Q: The target is a nucleotidyltransferase from the Bacteroidota/Chlorobiota group: MDKKYALNIAKRFSAEIKNIISAENVILFGSYAKGNYHKWSDIDIAIIVKNSNFDYFDIYKKLGAITLKLDTRIEPIIMDRTKDYSGFIESIKKEGIVIRS

The starting minibinder is: SSNIIRLIFKGIMSMLYPLPGGDAAKFFDTLSKIMKEYEDPDEILEKIVEYLKERGHEEAAEKAKEIYEEMKRRFN

The predicted pose of the binder on its target:
Amino acid sequence: MDKKYALNIAKRFSAEIKNIISAENVILFGSYAKGNYHKWSDIDIAIIVKNSNFDYFDIYKKLGAITLKLDTRIEPIIMDRTKDYSGFIESIKKEGIVIRS
Amino acid sequence: SSNIIRLIFKGIMSMLYPLPGGDAAKFFDTLSKIMKEYEDPDEILEKIVEYLKERGHEEAAEKAKEIYEEMKRRFN
């Protein structure tokens, strides 16, 4: 498995979540974005949202179903862009690969 | 299964994000390491609670416990 595969999976994941959550950005980050991945590395995908006006429990359950369908190494994380006090989202945007903007 | 456990703890991180005075990147990295080292979700939660308490995040540690129990109810 390589970076091209991880990009393809992230794009398919981004398409699958359109009906579940209104993401402002979808960004591949972590080892696959940096190129230091191995066969069993997680596919870290940031889901940047404008606000947290949804049921996190319901959304994560639905995200789980999508990861089972596509690839169980997908590690989705939802982050509210209005609460980026430590700059983690800005770091992800700078160093990651934007799948949807 | 391992996939469900991962989703529970990513949900916990999302709902605790951002930690007051905390380094979100360090929390993400620490959580990732704990989930790779431990398989029992109760033990994973215990380690996360310890991490949060050691850094002065007592309220977040209690919220993590509450979120964990609710996710178990929802995912069962």

A: All structures and binding changes here are computed, and none is confirmed by measurement.

Q: Would dropping the binder substitution R74→D from the panel mean missing a better binder?

A: No, predicted binding declines. R74, on helix 4, forms a salt bridge with the target's D55 and rests against its F57. Aspartate loses both contacts and the binder shifts, probably because a short acid cannot pair with D55.

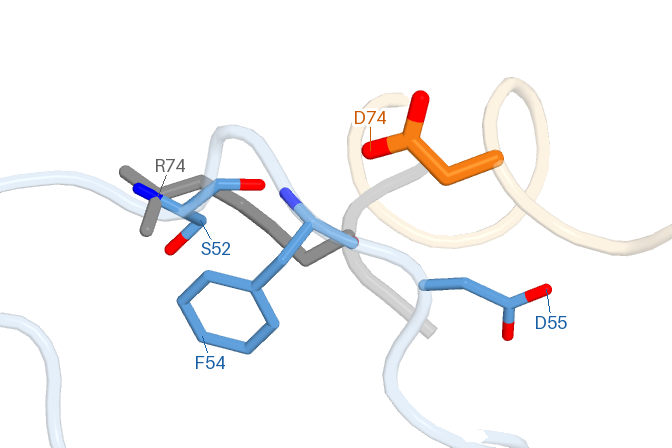
R74→D near target S52, F54 and D55, with the old side chain gray, the new one orange and target residues blue. Each close-up shows one of several predicted models, with close polar atoms joined by dashes; the text counts only contacts that most of the models share.

Q: Is complex formation favoured or disfavoured by L7→Y with A25→Y?

A: Disfavoured, in the prediction. On helix 1, L7 lies against target G64 and P76; tyrosine keeps P76 but trades G64 for Y60 and E75. On helix 2, Y25 leaves target F88 for F29, G30 and K34. The binder sits differently, and either ring could be responsible.

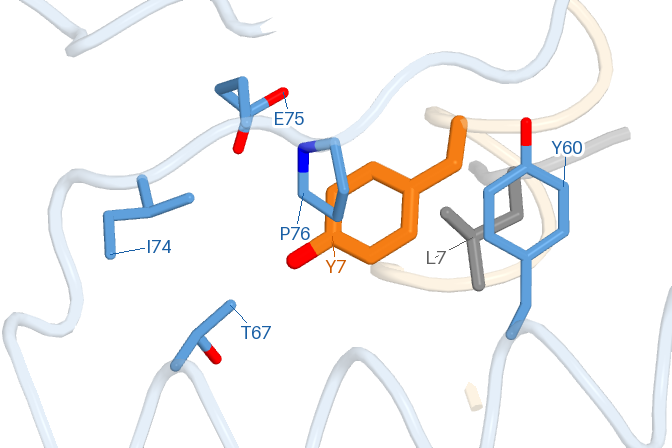
L7→Y with target Y60, T67, I74, E75 and P76.

Q: Should I worry about M15→E?

A: Yes, binding is predicted to worsen sharply. M15, on helix 1, nestles against target Y56 and F57. With glutamate no reliable complex emerges, suggesting that this aromatic patch tolerates a charge poorly.

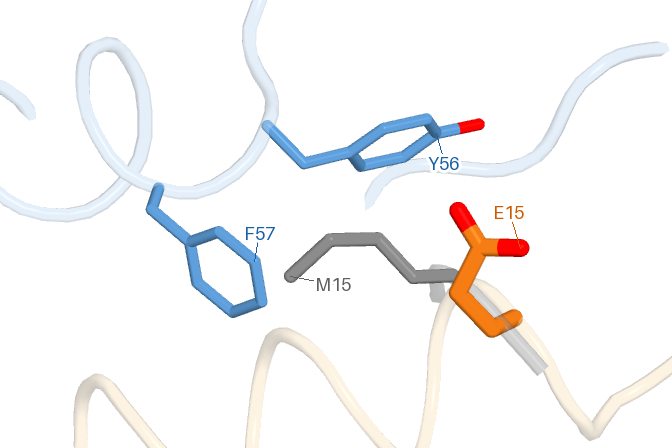
M15→E with target Y56 and F57.

Q: Would I miss a better binder by skipping M71→A?

A: No, predicted binding falls steeply. M71, on helix 4, also covers target F57, and the alanine variant finds no dependable placement. Trimming the side chain may leave a gap beside that ring or loosen the binder's fold.

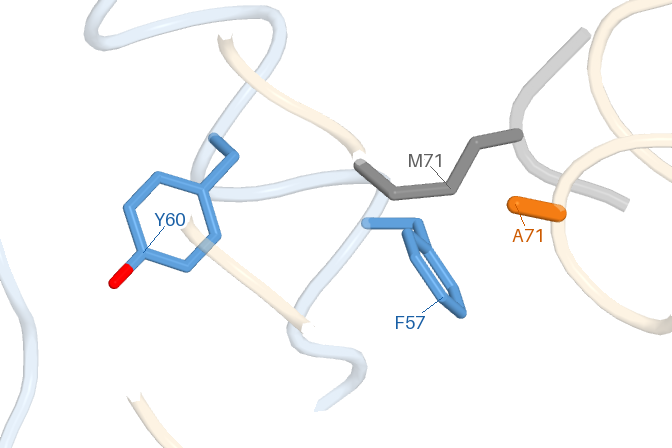
M71→A with target F57 and Y60.

Q: Does L7→T favour or disfavour the complex?

A: It strongly disfavours the modelled complex. Threonine still touches target G64 and P76, but further along the helix K10, M13 and S14 lose contact with target Y60, I77 and Y56, respectively. A smaller, polar, β-branched residue may seat the helix less well.

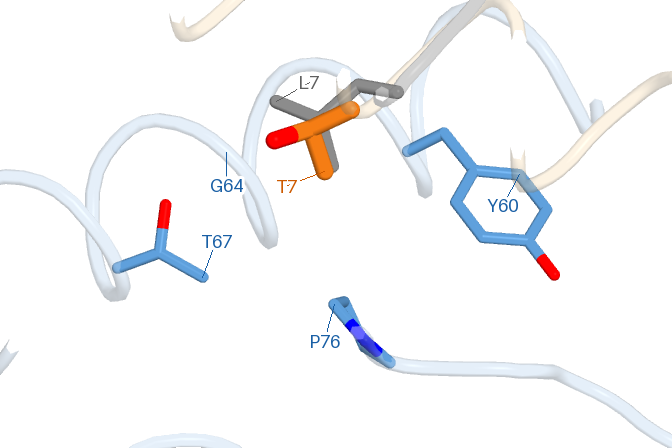
L7→T with target Y60, G64, T67 and P76.

Q: Could F75→W hurt binding?

A: Yes, it is predicted to. F75, on helix 4, meets target Y60 and K61, whereas tryptophan keeps only K61. The binder's M15 also loses target F57, so the larger ring may disturb its neighbours.

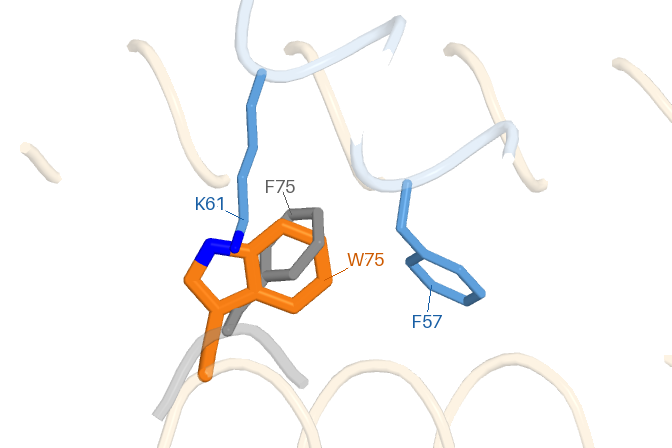
F75→W with target F57 and K61.

Q: If I drop S14→N with A25→E, do I lose a better binder?

A: No, expected binding is much weaker. S14, on helix 1, fits against target Y56, Y60 and I78, hydrogen-bonding to Y60 and the I78 backbone. Asparagine touches only I77. E25 gains a salt bridge to target K34 but approaches the like-charged E95, and the binder shifts. The lost hydrogen bonds plausibly matter, though neither substitution is tested alone.

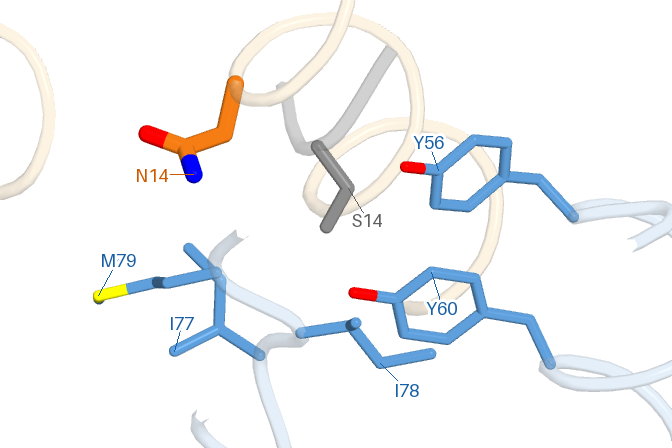
S14→N with target Y56, Y60, I77, I78 and M79.

Q: How does complex formation respond to K10→V with A25→I?

A: It is predicted to be strongly disfavoured. Valine keeps the contacts of K10, on helix 1, with target Y60 and E75, while I25 keeps target F88 and adds S91. The contacts don't explain the decline.

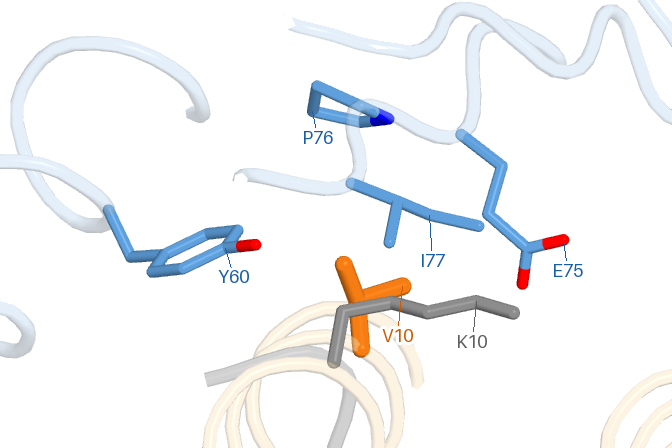
K10→V with target Y60, E75, P76 and I77.

Q: Is L7→E with A25→I cause for concern?

A: Yes, predicted binding is far worse. No trustworthy arrangement emerges to replace the contacts of L7 with target G64 and P76, or of A25 with target F88. A charge at position 7 may be costly, but A25→I appears in both this variant and the previous one, so it could contribute.

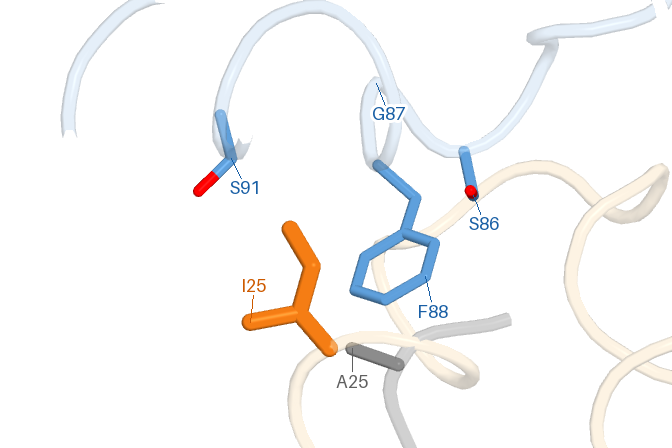
A25→I with target S86, G87, F88 and S91.

Q: I'm tempted to drop M15→W. Would I miss an improvement?

A: No, modelled binding declines. Tryptophan leaves target Y56 and F57 for M79, D80 and K83, and the binder moves. Together with M15→E, this suggests the site prefers a flexible, nonpolar side chain of moderate size.

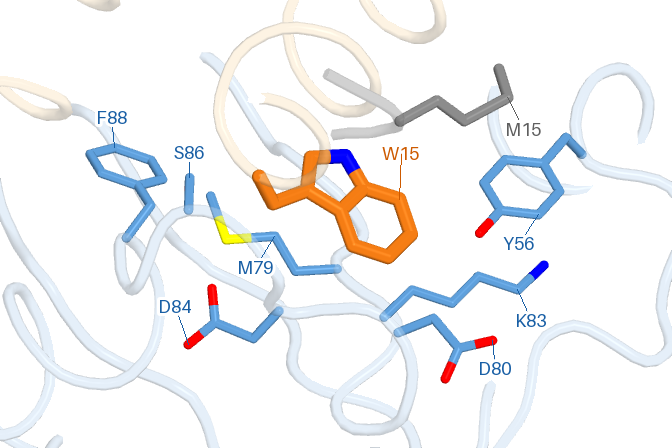
M15→W with target Y56, M79, D80, K83, D84, S86 and F88.

Q: Is the complex favoured or disfavoured by M13→F?

A: Favoured, by prediction. M13, on helix 1, touches target I77; phenylalanine keeps that contact and reaches F88, probably filling the hydrophobic surface better. The binder's loop residue Y17 gives up target F88, I89 and a hydrogen bond to D84, bonding to the D80 backbone instead. This variant becomes the parent sequence.

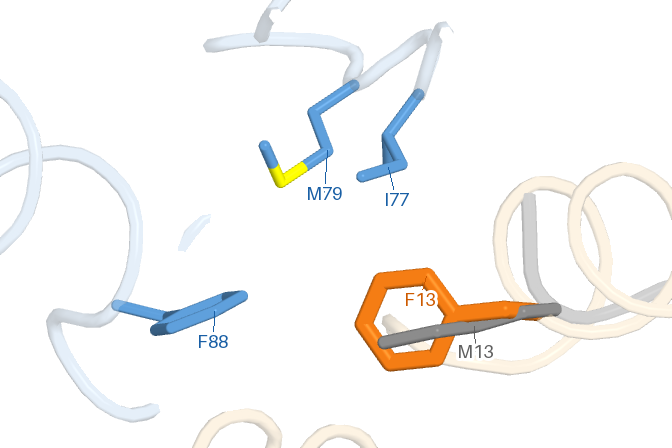
M13→F with target I77, M79 and F88.

Q: Should I worry about adding Y17→L and A25→K?

A: Yes, binding is predicted to worsen. Y17 leans on target M79 and bonds to the D80 backbone, while leucine holds no lasting contact. K25 keeps target F88 but brings its positive charge near K34. The binder shifts, and its R6 loses the salt bridge to target E75. Either substitution could be the cause.

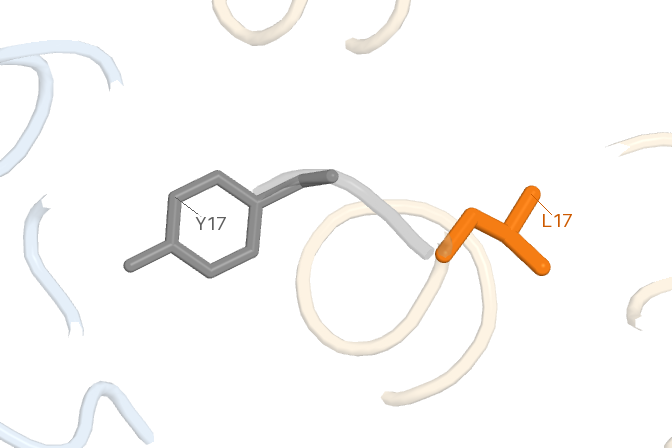
Y17→L, with no target residue close enough to draw.

Q: Would leaving out L19→V cost me a better binder?

A: No, predicted binding drops. L19, in the same loop, only grazes target Y85, and valine makes no persistent contact. The binder's S14 stops packing against target I78, and its A24 loses a backbone hydrogen bond to target S86, hinting that leucine helps shape the loop.

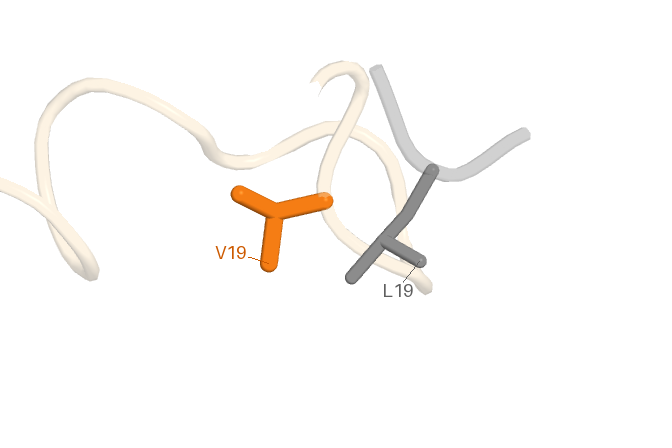
L19→V, with no target residue close enough to draw.

Q: Do L7→M and F28→Y together favour or disfavour the complex?

A: They favour it in the model. Methionine keeps target G64 and P76 and adds Y60 and L63. On helix 2, tyrosine retains the contacts of F28 with target F29, I77 and F88, and adds a hydrogen bond to D44. The binder's K10 also gains a salt bridge to target E75. Flexible reach and a new hydroxyl may both help, but their effects can't be separated. Both join M13→F in the parent sequence.

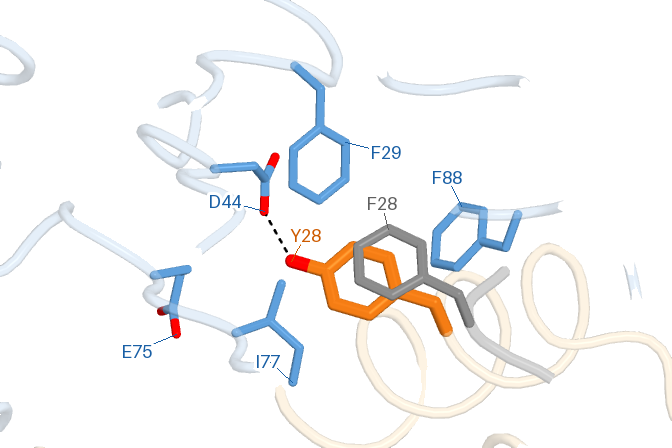
F28→Y with target F29, D44, E75, I77 and F88.

Q: Might G22→I with R74→S wreck binding?

A: Yes, a large loss is predicted, with no convincing complex. Serine cannot reproduce the salt bridge from R74 to target D55. G22 only brushes target S86, but isoleucine could strain its loop, so the cause is unresolved.

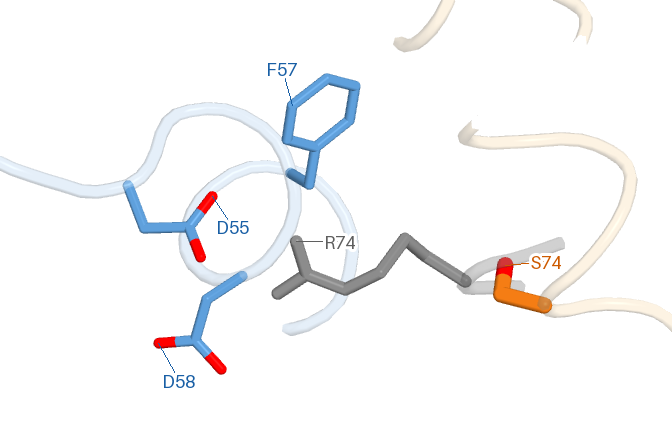
R74→S with target D55, F57 and D58.

Q: Would skipping G11→I with A24→Y mean missing a better binder?

A: No, expected binding is far weaker. G11, on helix 1, scarcely meets target Y60, while isoleucine contacts Y56, F57 and Y60. Y24, on helix 2, keeps target F88 but loses the backbone bond to S86. The binder's N3 also lets go of target G64, T67 and L68. Added bulk at either site may prevent a close fit.

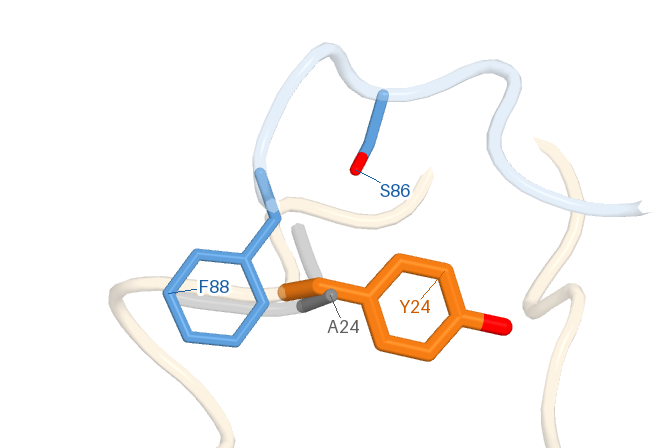
A24→Y with target S86 and F88.

Q: Which design is best overall?

A: The one carrying L7→M, M13→F and F28→Y, predicted to bind far better than the start: SSNIIRMIFKGIFSMLYPLPGGDAAKFYDTLSKIMKEYEDPDEILEKIVEYLKERGHEEAAEKAKEIYEEMKRRFN

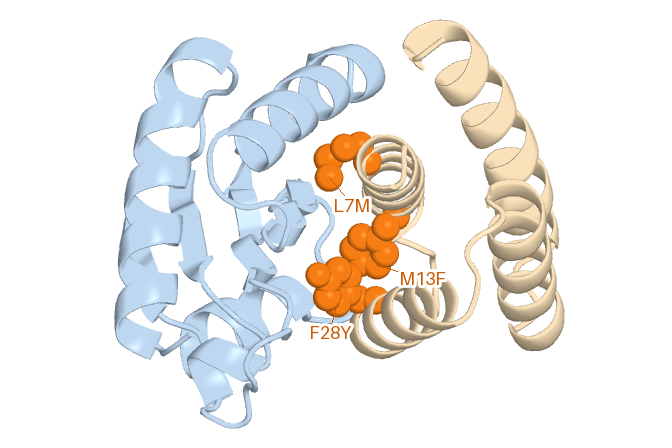
The final complex, with the target pale blue, the binder pale orange and the changed side chains as orange spheres.

Q: What does this target want from a binder?

A: The predictions favour nonpolar cover for target Y56, F57 and Y60, supplied by the binder's M15, M71 and F75, and an aromatic at binder position 13 against target I77 and F88. They also favour arginine at 74 facing target D55, and leucine at 19 in the loop.

From paired substitutions, and so less certainly, they favour methionine at 7 over target G64 and P76, tyrosine at 28 beside target D44, and retaining the hydrogen-bonding S14 and Y17, K10 by target E75, and small residues at 11, 22, 24 and 25.

They argue against acids at 15 or 74, tryptophan at 15 or 75, threonine at 7 and alanine at 71. In these models, extra bulk pays off only when the binder keeps its seat on the target.